Q: What is the target, and where does the binder sit on it?

A: The target is 3-dehydroquinate dehydratase from Bacillus cereus, a shikimate pathway enzyme. The binder, a nanobody, is modelled against a site made mostly of loops and helices, with several arginines and aromatic side chains. All structures and binding outcomes here are computed predictions, not laboratory measurements.

Q: The target sequence is: MKKVLLVNGPNLNRLGVREVNVYGKGTLATLEADMKQEAETMGVELECFQSNHEGAIIDRIHEAEDIYEGIILNPGAFTHYSYAIRDAIASISIPVIEVHISNIHQRESFRHESVTAAVCAGQIVGFGFYGYKLALFALMEKLREA

The starting nanobody is: QWQLVESGGGLVQAGGSLRLSCTASGFTVSENMIGWYRQTAGNEREWVAFILGGGHMFYADSVKGRFTISRDNAKNTVYLQMNSLKPEDTAVYYCAARFIDDSYEPDYWGQGTPVTVSS

The predicted pose of the binder on its target:
């Protein structure tokens, strides 16, 4: 059975705490439950991890190489400045798909660049929680083609 | 009750300096994304500078090298030091807070503090 890791970065544990987010009205818990159910229908075991700490995310990415077939990653704000997370992704042999709930190109200009995307297998932005399902489908297709 | 209160705006001549303050109540500035936007007459608000919970700072190209964002955790306050001011910096300056990283709009806004830079 293929195993996939879903990683959510800083402040994504606050999803659904305020009703100001037009996209992603659910909570992190509902996202994780929906994603685990989707993975189960595909015969895939999905494990979930969230941290606000850069080092914890780096360590988990390193550990994932020996456990999982791929990673779905929303790095949060680290997307725009964490070369450490970029280097962690570049150092492992399994594919990483970067996902964002919002269309980051419609936000402040500093959010338009991703320092992590260049070392990922792909990037999906602007589809809300559905973007995570799109990332899972894309990842499974890449693994099938290998 | 979550509030942001700006102060420090006013009239200054070109080349001068001002320091804006944004004091938060109801939440901690060091755990949240706090920043400054500005709005000129007839235009949309534009971002100026942000400081993230971890301390990393971003500046708009138009103010880079002239403006400095900082915070004082003991006073629960974020500052915008504005140097080498130009007439195009004339605007109402708003403090704003974000709690959710992946959202389109800030969660809270201050009332604004006017800044006028005369030529």
């Amino acid at each position: 059975m293929k195993k996939v890791l879903l990683v959510n970065g800083p402040n994504l544990n606050r999803l659904g705490v305020r009703e100001v987010n037009v996209y992603g009205k659910g909570t992190l818990a509902t996202l994780e439950a929906d994603m685990k159910q989707e993975a189960e229908t595909m015969g895939v075991e999905l494990e979930c991890f969230q941290s606000n700490h850069e080092g914890a995310i780096i360590d988990r990415i390193h550990e994932a190489e020996d456990i999982y077939e791929g990673i779905i990653l929303n790095p949060g704000a680290f997307t725009h400045y964490s070369y450490a997370i970029r280097d962690a992704i570049a150092s492992i042999s399994i594919p990483v798909i970067e996902v964002h709930i919002s269309n980051i190109h419609q936000r402040e200009s500093f959010r338009h660049e991703s320092v992590t995307a260049a070392v990922c297998a792909g990037q999906i932005v602007g589809f809300g929680f559905y973007g995570y399902k799109l990332a899972l489908f894309a990842l499974m297709e890449k693994l099938r083609e290998a | 009750q979550w509030q942001l209160v700006e102060s420090g705006g006013g009239l200054v001549q070109a080349g001068g300096s001002l320091r804006l303050s944004c004091t938060a109540s109801g939440f901690t500035v060091s755990e949240n994304m706090i920043g400054w936007y500005r709005q000129t007459a007839g235009n949309e608000r534009e971002w100026v500078a942000f400081i993230l919970g971890g301390g990393h700072m971003f500046y708009a190209d138009s103010v880079k090298g002239r403006f400095t964002i900082s915070r004082d955790n003991a006073k629960n306050t974020v500052y915008l030091q504005m140097n080498s001011l130009k007439p195009e910096d004339t605007a109402v300056y708003y403090c704003a807070a974000r709690f959710i990283d992946d959202s389109y709009e800030p969660d809270y806004w201050g009332q604004g503090t006017p800044v006028t830079v005369s030529s």

How are the variants compared?

A: Each carries substitutions in the binder and is ranked against the parent, the best design so far. Residues are numbered sequentially along each chain, not by an antibody scheme.

Q: Quick check on His56→Phe/Ser103→Gln: gain, loss, or wash?

A: A predicted wash, so the parent stays. In CDR2, Phe56 rests against the target's Tyr81 as histidine does. In CDR3, Gln103 keeps a backbone hydrogen bond to target Arg107 and adds bonds to the backbone of target Asn21 and Val22, with no net benefit.

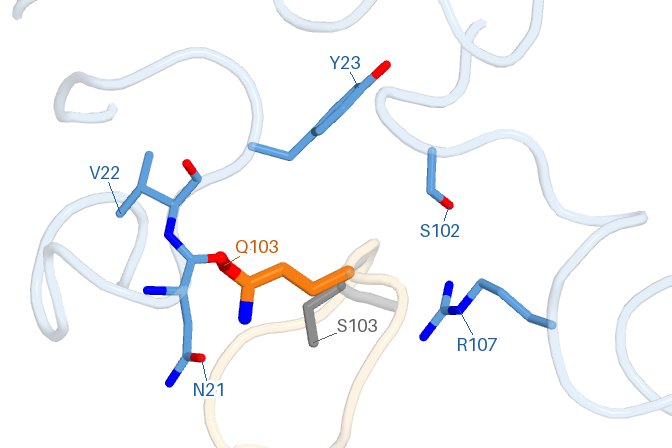
Ser103→Gln near target Asn21, Val22 and Arg107, with the old side chain gray, the new one orange and target residues blue. Throughout, dashed lines are the polar contacts of just the one model drawn; some don't hold up in repeat predictions, and the text doesn't count them.

Q: With Arg98→His/Tyr104→Leu, would the binder hold the target more firmly?

A: No, less firmly, by the prediction. The parent's Arg98 forms a salt bridge with target Glu108, though close to target Arg107 and Arg111. Its Tyr104 lies against target Tyr23, Ser102, Asn103 and Gln106. The variant cannot be placed reliably, so neither CDR3 substitution can be singled out.

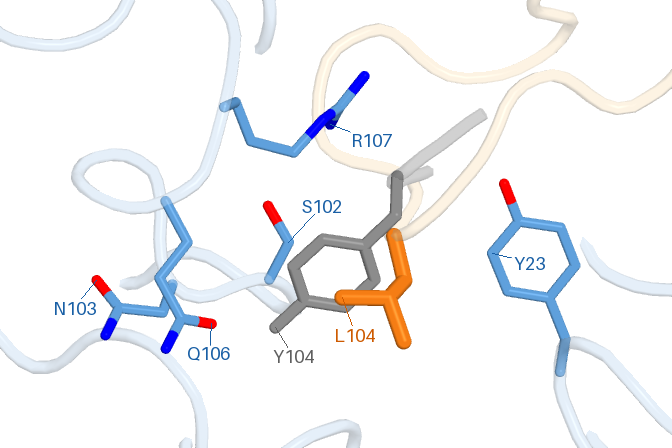
Tyr104→Leu beside target Tyr23, Ser102, Asn103 and Gln106.

Q: Is it true that Asn32→Asp/Tyr104→Gly/Glu105→Asp leaves binding unaffected?

A: No, predicted binding drops. In the parent, Asn32 of CDR1 hydrogen-bonds to target Arg14, while Glu105 has no steady partner. Glycine removes the ring at binder position 104 and may loosen CDR3, but the new contacts are too uncertain to confirm this.

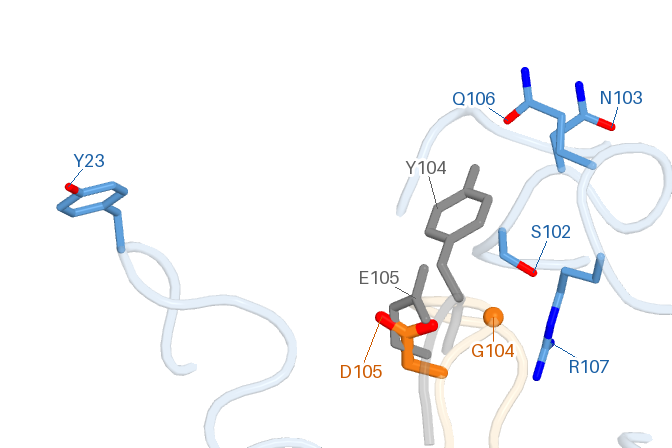
Tyr104→Gly/Glu105→Asp with target Tyr23, Asn103, Gln106 and Arg107.

Q: Does Phe58→Trp/Phe99→Leu reduce binding?

A: Probably, though the prediction leaves some doubt. The parent's Phe58 in CDR2 touches target Tyr81 and Phe110, and its Phe99 in CDR3 leans on target Arg18. Tryptophan could be too bulky for that aromatic patch, but there is no dependable pose to check.

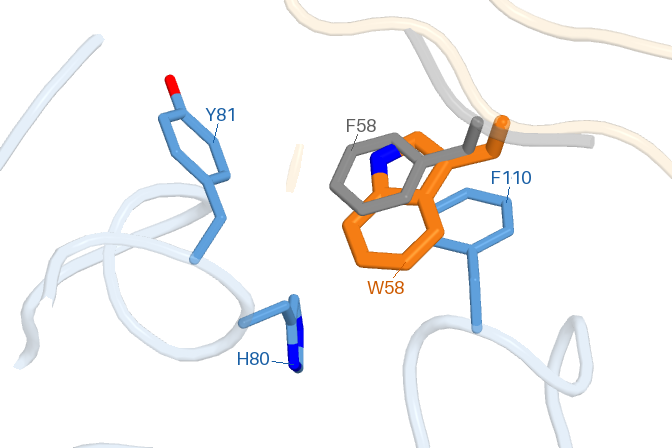
Phe58→Trp beside target His80, Tyr81 and Phe110.

Q: Imagine the parent with only Phe50→Tyr/His56→Ala/Phe58→Val changed. How would its affinity compare?

A: Its computed affinity is lower. Together, these three CDR2 rings cover the target's Tyr81, Glu108 and Phe110 in the parent. Alanine and valine are much smaller, so lost packing is a plausible cause, although the variant's position is unresolved.

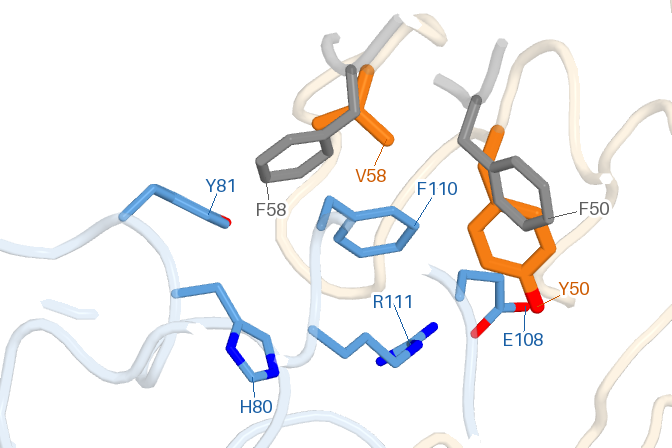
Phe50→Tyr/Phe58→Val with target Tyr81, Glu108 and Phe110.

Q: Is binding lower or higher after His56→Trp/Asp101→Met?

A: Lower, as modelled. The parent's Asp101 in CDR3 sits against target Gly76 and Ala77, hydrogen-bonds to the latter's backbone and pairs with target Arg111. Methionine is poorly suited to such polar contacts, and tryptophan adds bulk where His56 meets target Tyr81. Without a reliable structure, either could be responsible.

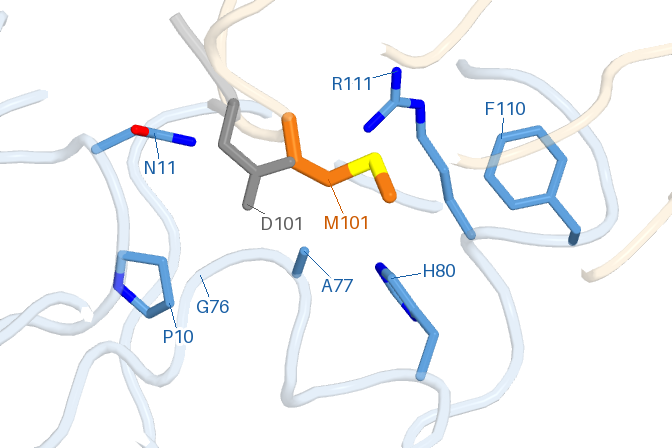
Asp101→Met among target Gly76, Ala77, His80 and Arg111.

Q: And His56→Met/Phe99→Glu: gain, loss, or wash?

A: A predicted loss. The binder gives up two rings, one on target Tyr81 and one on target Arg18. Glutamate could in principle pair with that arginine, but no trustworthy arrangement emerges to show it doing so.

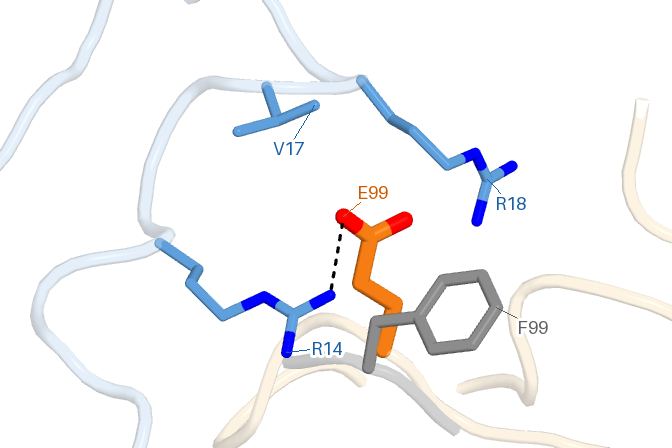
Phe99→Glu near target Arg14, Val17 and Arg18.

Q: Would Phe58→Tyr/Arg98→Lys give a firmer hold?

A: No, a weaker one is expected. Tyrosine adds a hydroxyl where Phe58 meets target Tyr81 and Phe110, while lysine keeps the positive charge near target Arg107, Glu108 and Arg111. The new contacts are undetermined, leaving the cost of such conservative substitutions unexplained.

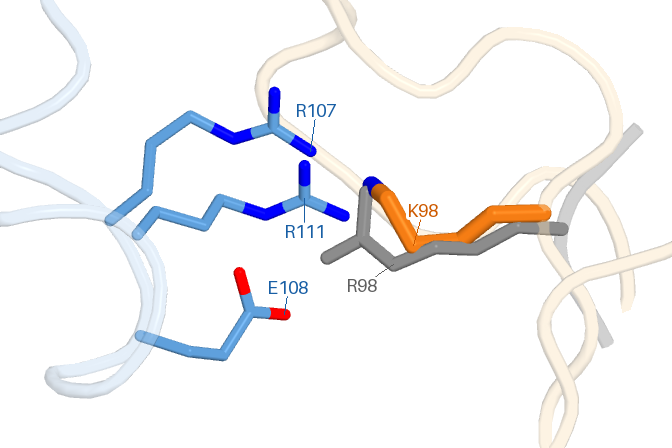
Arg98→Lys beside target Arg107, Glu108 and Arg111.

Q: Is it true that Asp102→Glu/Asp107→Phe makes no difference?

A: No, computed binding falls. The parent's Asp102 in CDR3 hydrogen-bonds to target Asn74 and Ser102 and to the backbone of target Ile101 and Ser102, and pairs with target Arg107. The binder's Asp107 only grazes target Arg18. Glutamate's extra carbon may misplace the acid group, but the variant has no settled pose and the phenylalanine could also matter.

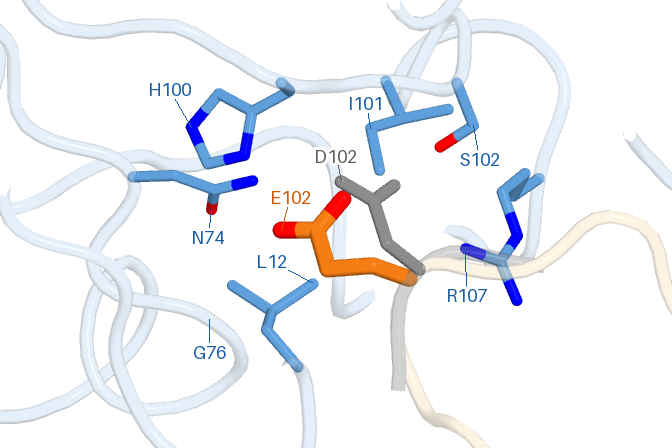
Asp102→Glu among target Asn74, Ile101, Ser102 and Arg107.

Q: Does Gly54→Asp/Phe99→Leu reduce binding?

A: No, it increases predicted binding, and this variant becomes the parent. Gly54 in CDR2 has no steady contact, whereas Asp54 hydrogen-bonds to target Tyr81. Leu99 loses the packing on target Arg18 and merely brushes target Asn11 and Arg14. The new bond is the likelier source of the gain, though it is not tested alone. Leucine being tolerated here also suggests that tryptophan is the more suspect half of Phe58→Trp/Phe99→Leu.

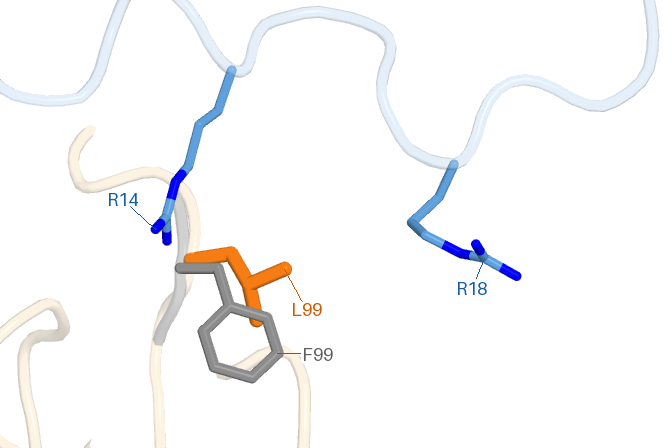
Phe99→Leu near target Arg14 and Arg18.

Q: Imagine this new parent with Arg98→Glu/Leu99→Phe/Asp102→Ile. How would its affinity compare?

A: It is predicted to be higher, and all three substitutions carry forward. Where Arg98 faces the like charges of target Arg107 and Arg111, Glu98 forms salt bridges with both, at the price of sitting near target Glu108. That trade plausibly drives the gain, and fits the lack of improvement in the histidine and lysine variants. Still, Ile102 also swaps aspartate's polar bonds for nonpolar contact with target Leu15 and Ile101, so the credit may be shared. Phe99, like the leucine, hardly reaches the target.

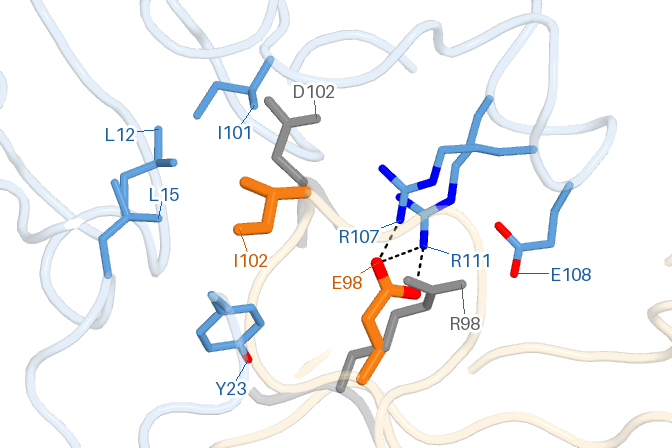
Arg98→Glu/Asp102→Ile with target Leu15, Ile101, Arg107, Glu108 and Arg111.

Q: Is binding lower or higher after His56→Leu/Asp101→Glu?

A: Lower, in the prediction. Leu56 still touches target Tyr81, but the binder's Phe58 no longer does. The parent's Asp101 bridges to both target Arg107 and Arg111, while the longer Glu101 keeps only Arg111 and hydrogen-bonds to target His80. The lost salt bridge and thinner aromatic packing may outweigh that bond.

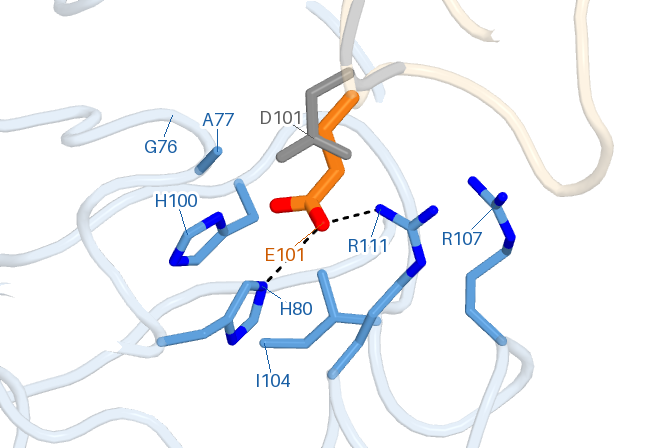
Asp101→Glu beside target His80, Arg107 and Arg111.

Q: What about Ile102→Trp/Ser103→Tyr/Tyr104→Leu: gain, loss, or wash?

A: A large predicted loss. Trp102 keeps isoleucine's partners and adds target Tyr23 and Lys25. Tyr103 bonds to the backbone of target Asn21 and Tyr23, replacing serine's backbone bond to target Arg107. Leu104 loses tyrosine's bond to target Asn103 and picks up target Ile104 and Arg111. The binder's pose shifts, suggesting that two large neighbouring rings do not fit the original arrangement, whatever contacts they add.

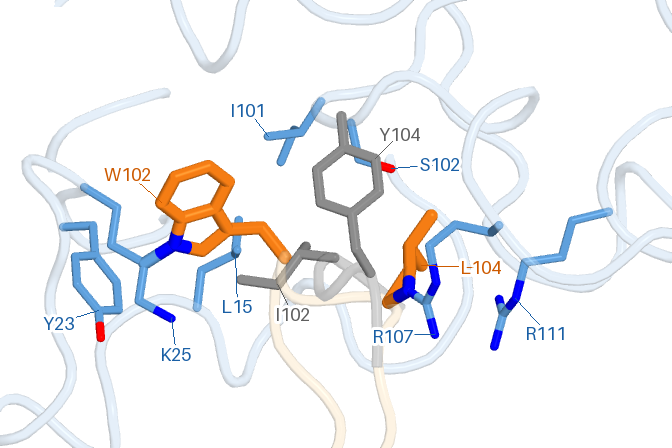
Ile102→Trp/Tyr104→Leu, with the old binder laid onto the new pose, near target Leu15, Tyr23, Lys25 and Arg111.

Q: Would the binder hold on more firmly with Asp101→Tyr/Ile102→Asp?

A: Yes, slightly more firmly as modelled, so both are kept. Tyr101 gives up aspartate's salt bridges but lies against target Gly76, Ala77, His80 and Arg111, hydrogen-bonding to His80 and, through its backbone, to Arg111. Asp102 loses isoleucine's contact with target Leu15 and restores the bonds to target Asn74, Ser102 and the nearby backbone. The binder's Tyr104 lets go of target Asn103 and Gln106, which may limit the gain.

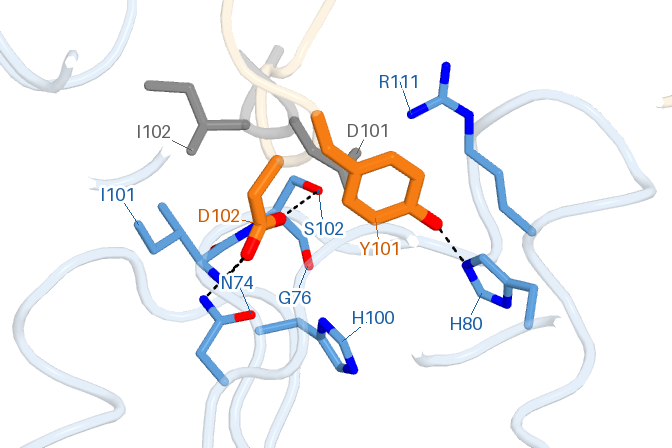
Asp101→Tyr/Ile102→Asp among target Asn74, His80, Ser102 and Arg111.

Q: Which design ranks best overall?

A: That last variant: QWQLVESGGGLVQAGGSLRLSCTASGFTVSENMIGWYRQTAGNEREWVAFILGDGHMFYADSVKGRFTISRDNAKNTVYLQMNSLKPEDTAVYYCAAEFIYDSYEPDYWGQGTPVTVSS

It differs from the start by Gly54→Asp/Arg98→Glu/Asp101→Tyr and ranks far better in predicted binding, with moderate confidence in its interface.

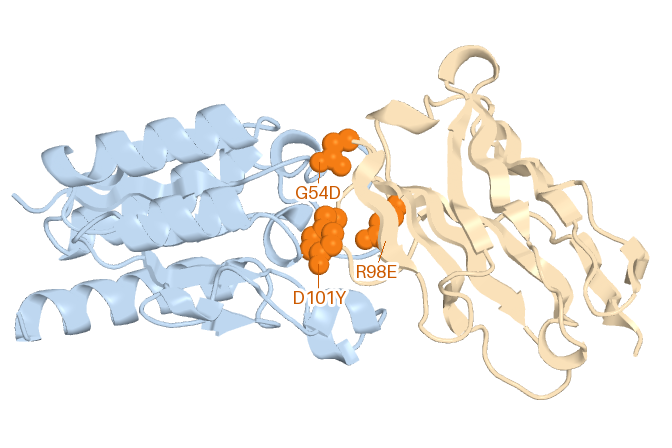
The whole final complex, target pale blue and binder pale orange, with side chains that differ from the start as orange spheres.

Q: So what does this target want from a binder?

A: No substitution is tested alone, so the preferences are inferred. In CDR3, the predictions favor an acid at 98 facing target Arg107 and Arg111, and a tyrosine or short acid at 101. At 102 they accept a compact side chain, either aspartate for hydrogen bonds or isoleucine for packing, and they favor keeping Tyr104. Position 99 tolerates phenylalanine or leucine.

Elsewhere, they favor the binder's aromatic Tyr37, Trp47, Phe50 and Phe58 around target Glu108 and Phe110, with Asp54 bonding to target Tyr81. They disfavor variants that retain a positive charge at 98, lengthen the acids at 101 or 102, strip rings from CDR2 or position 104, or crowd 102 and 103 with large aromatics.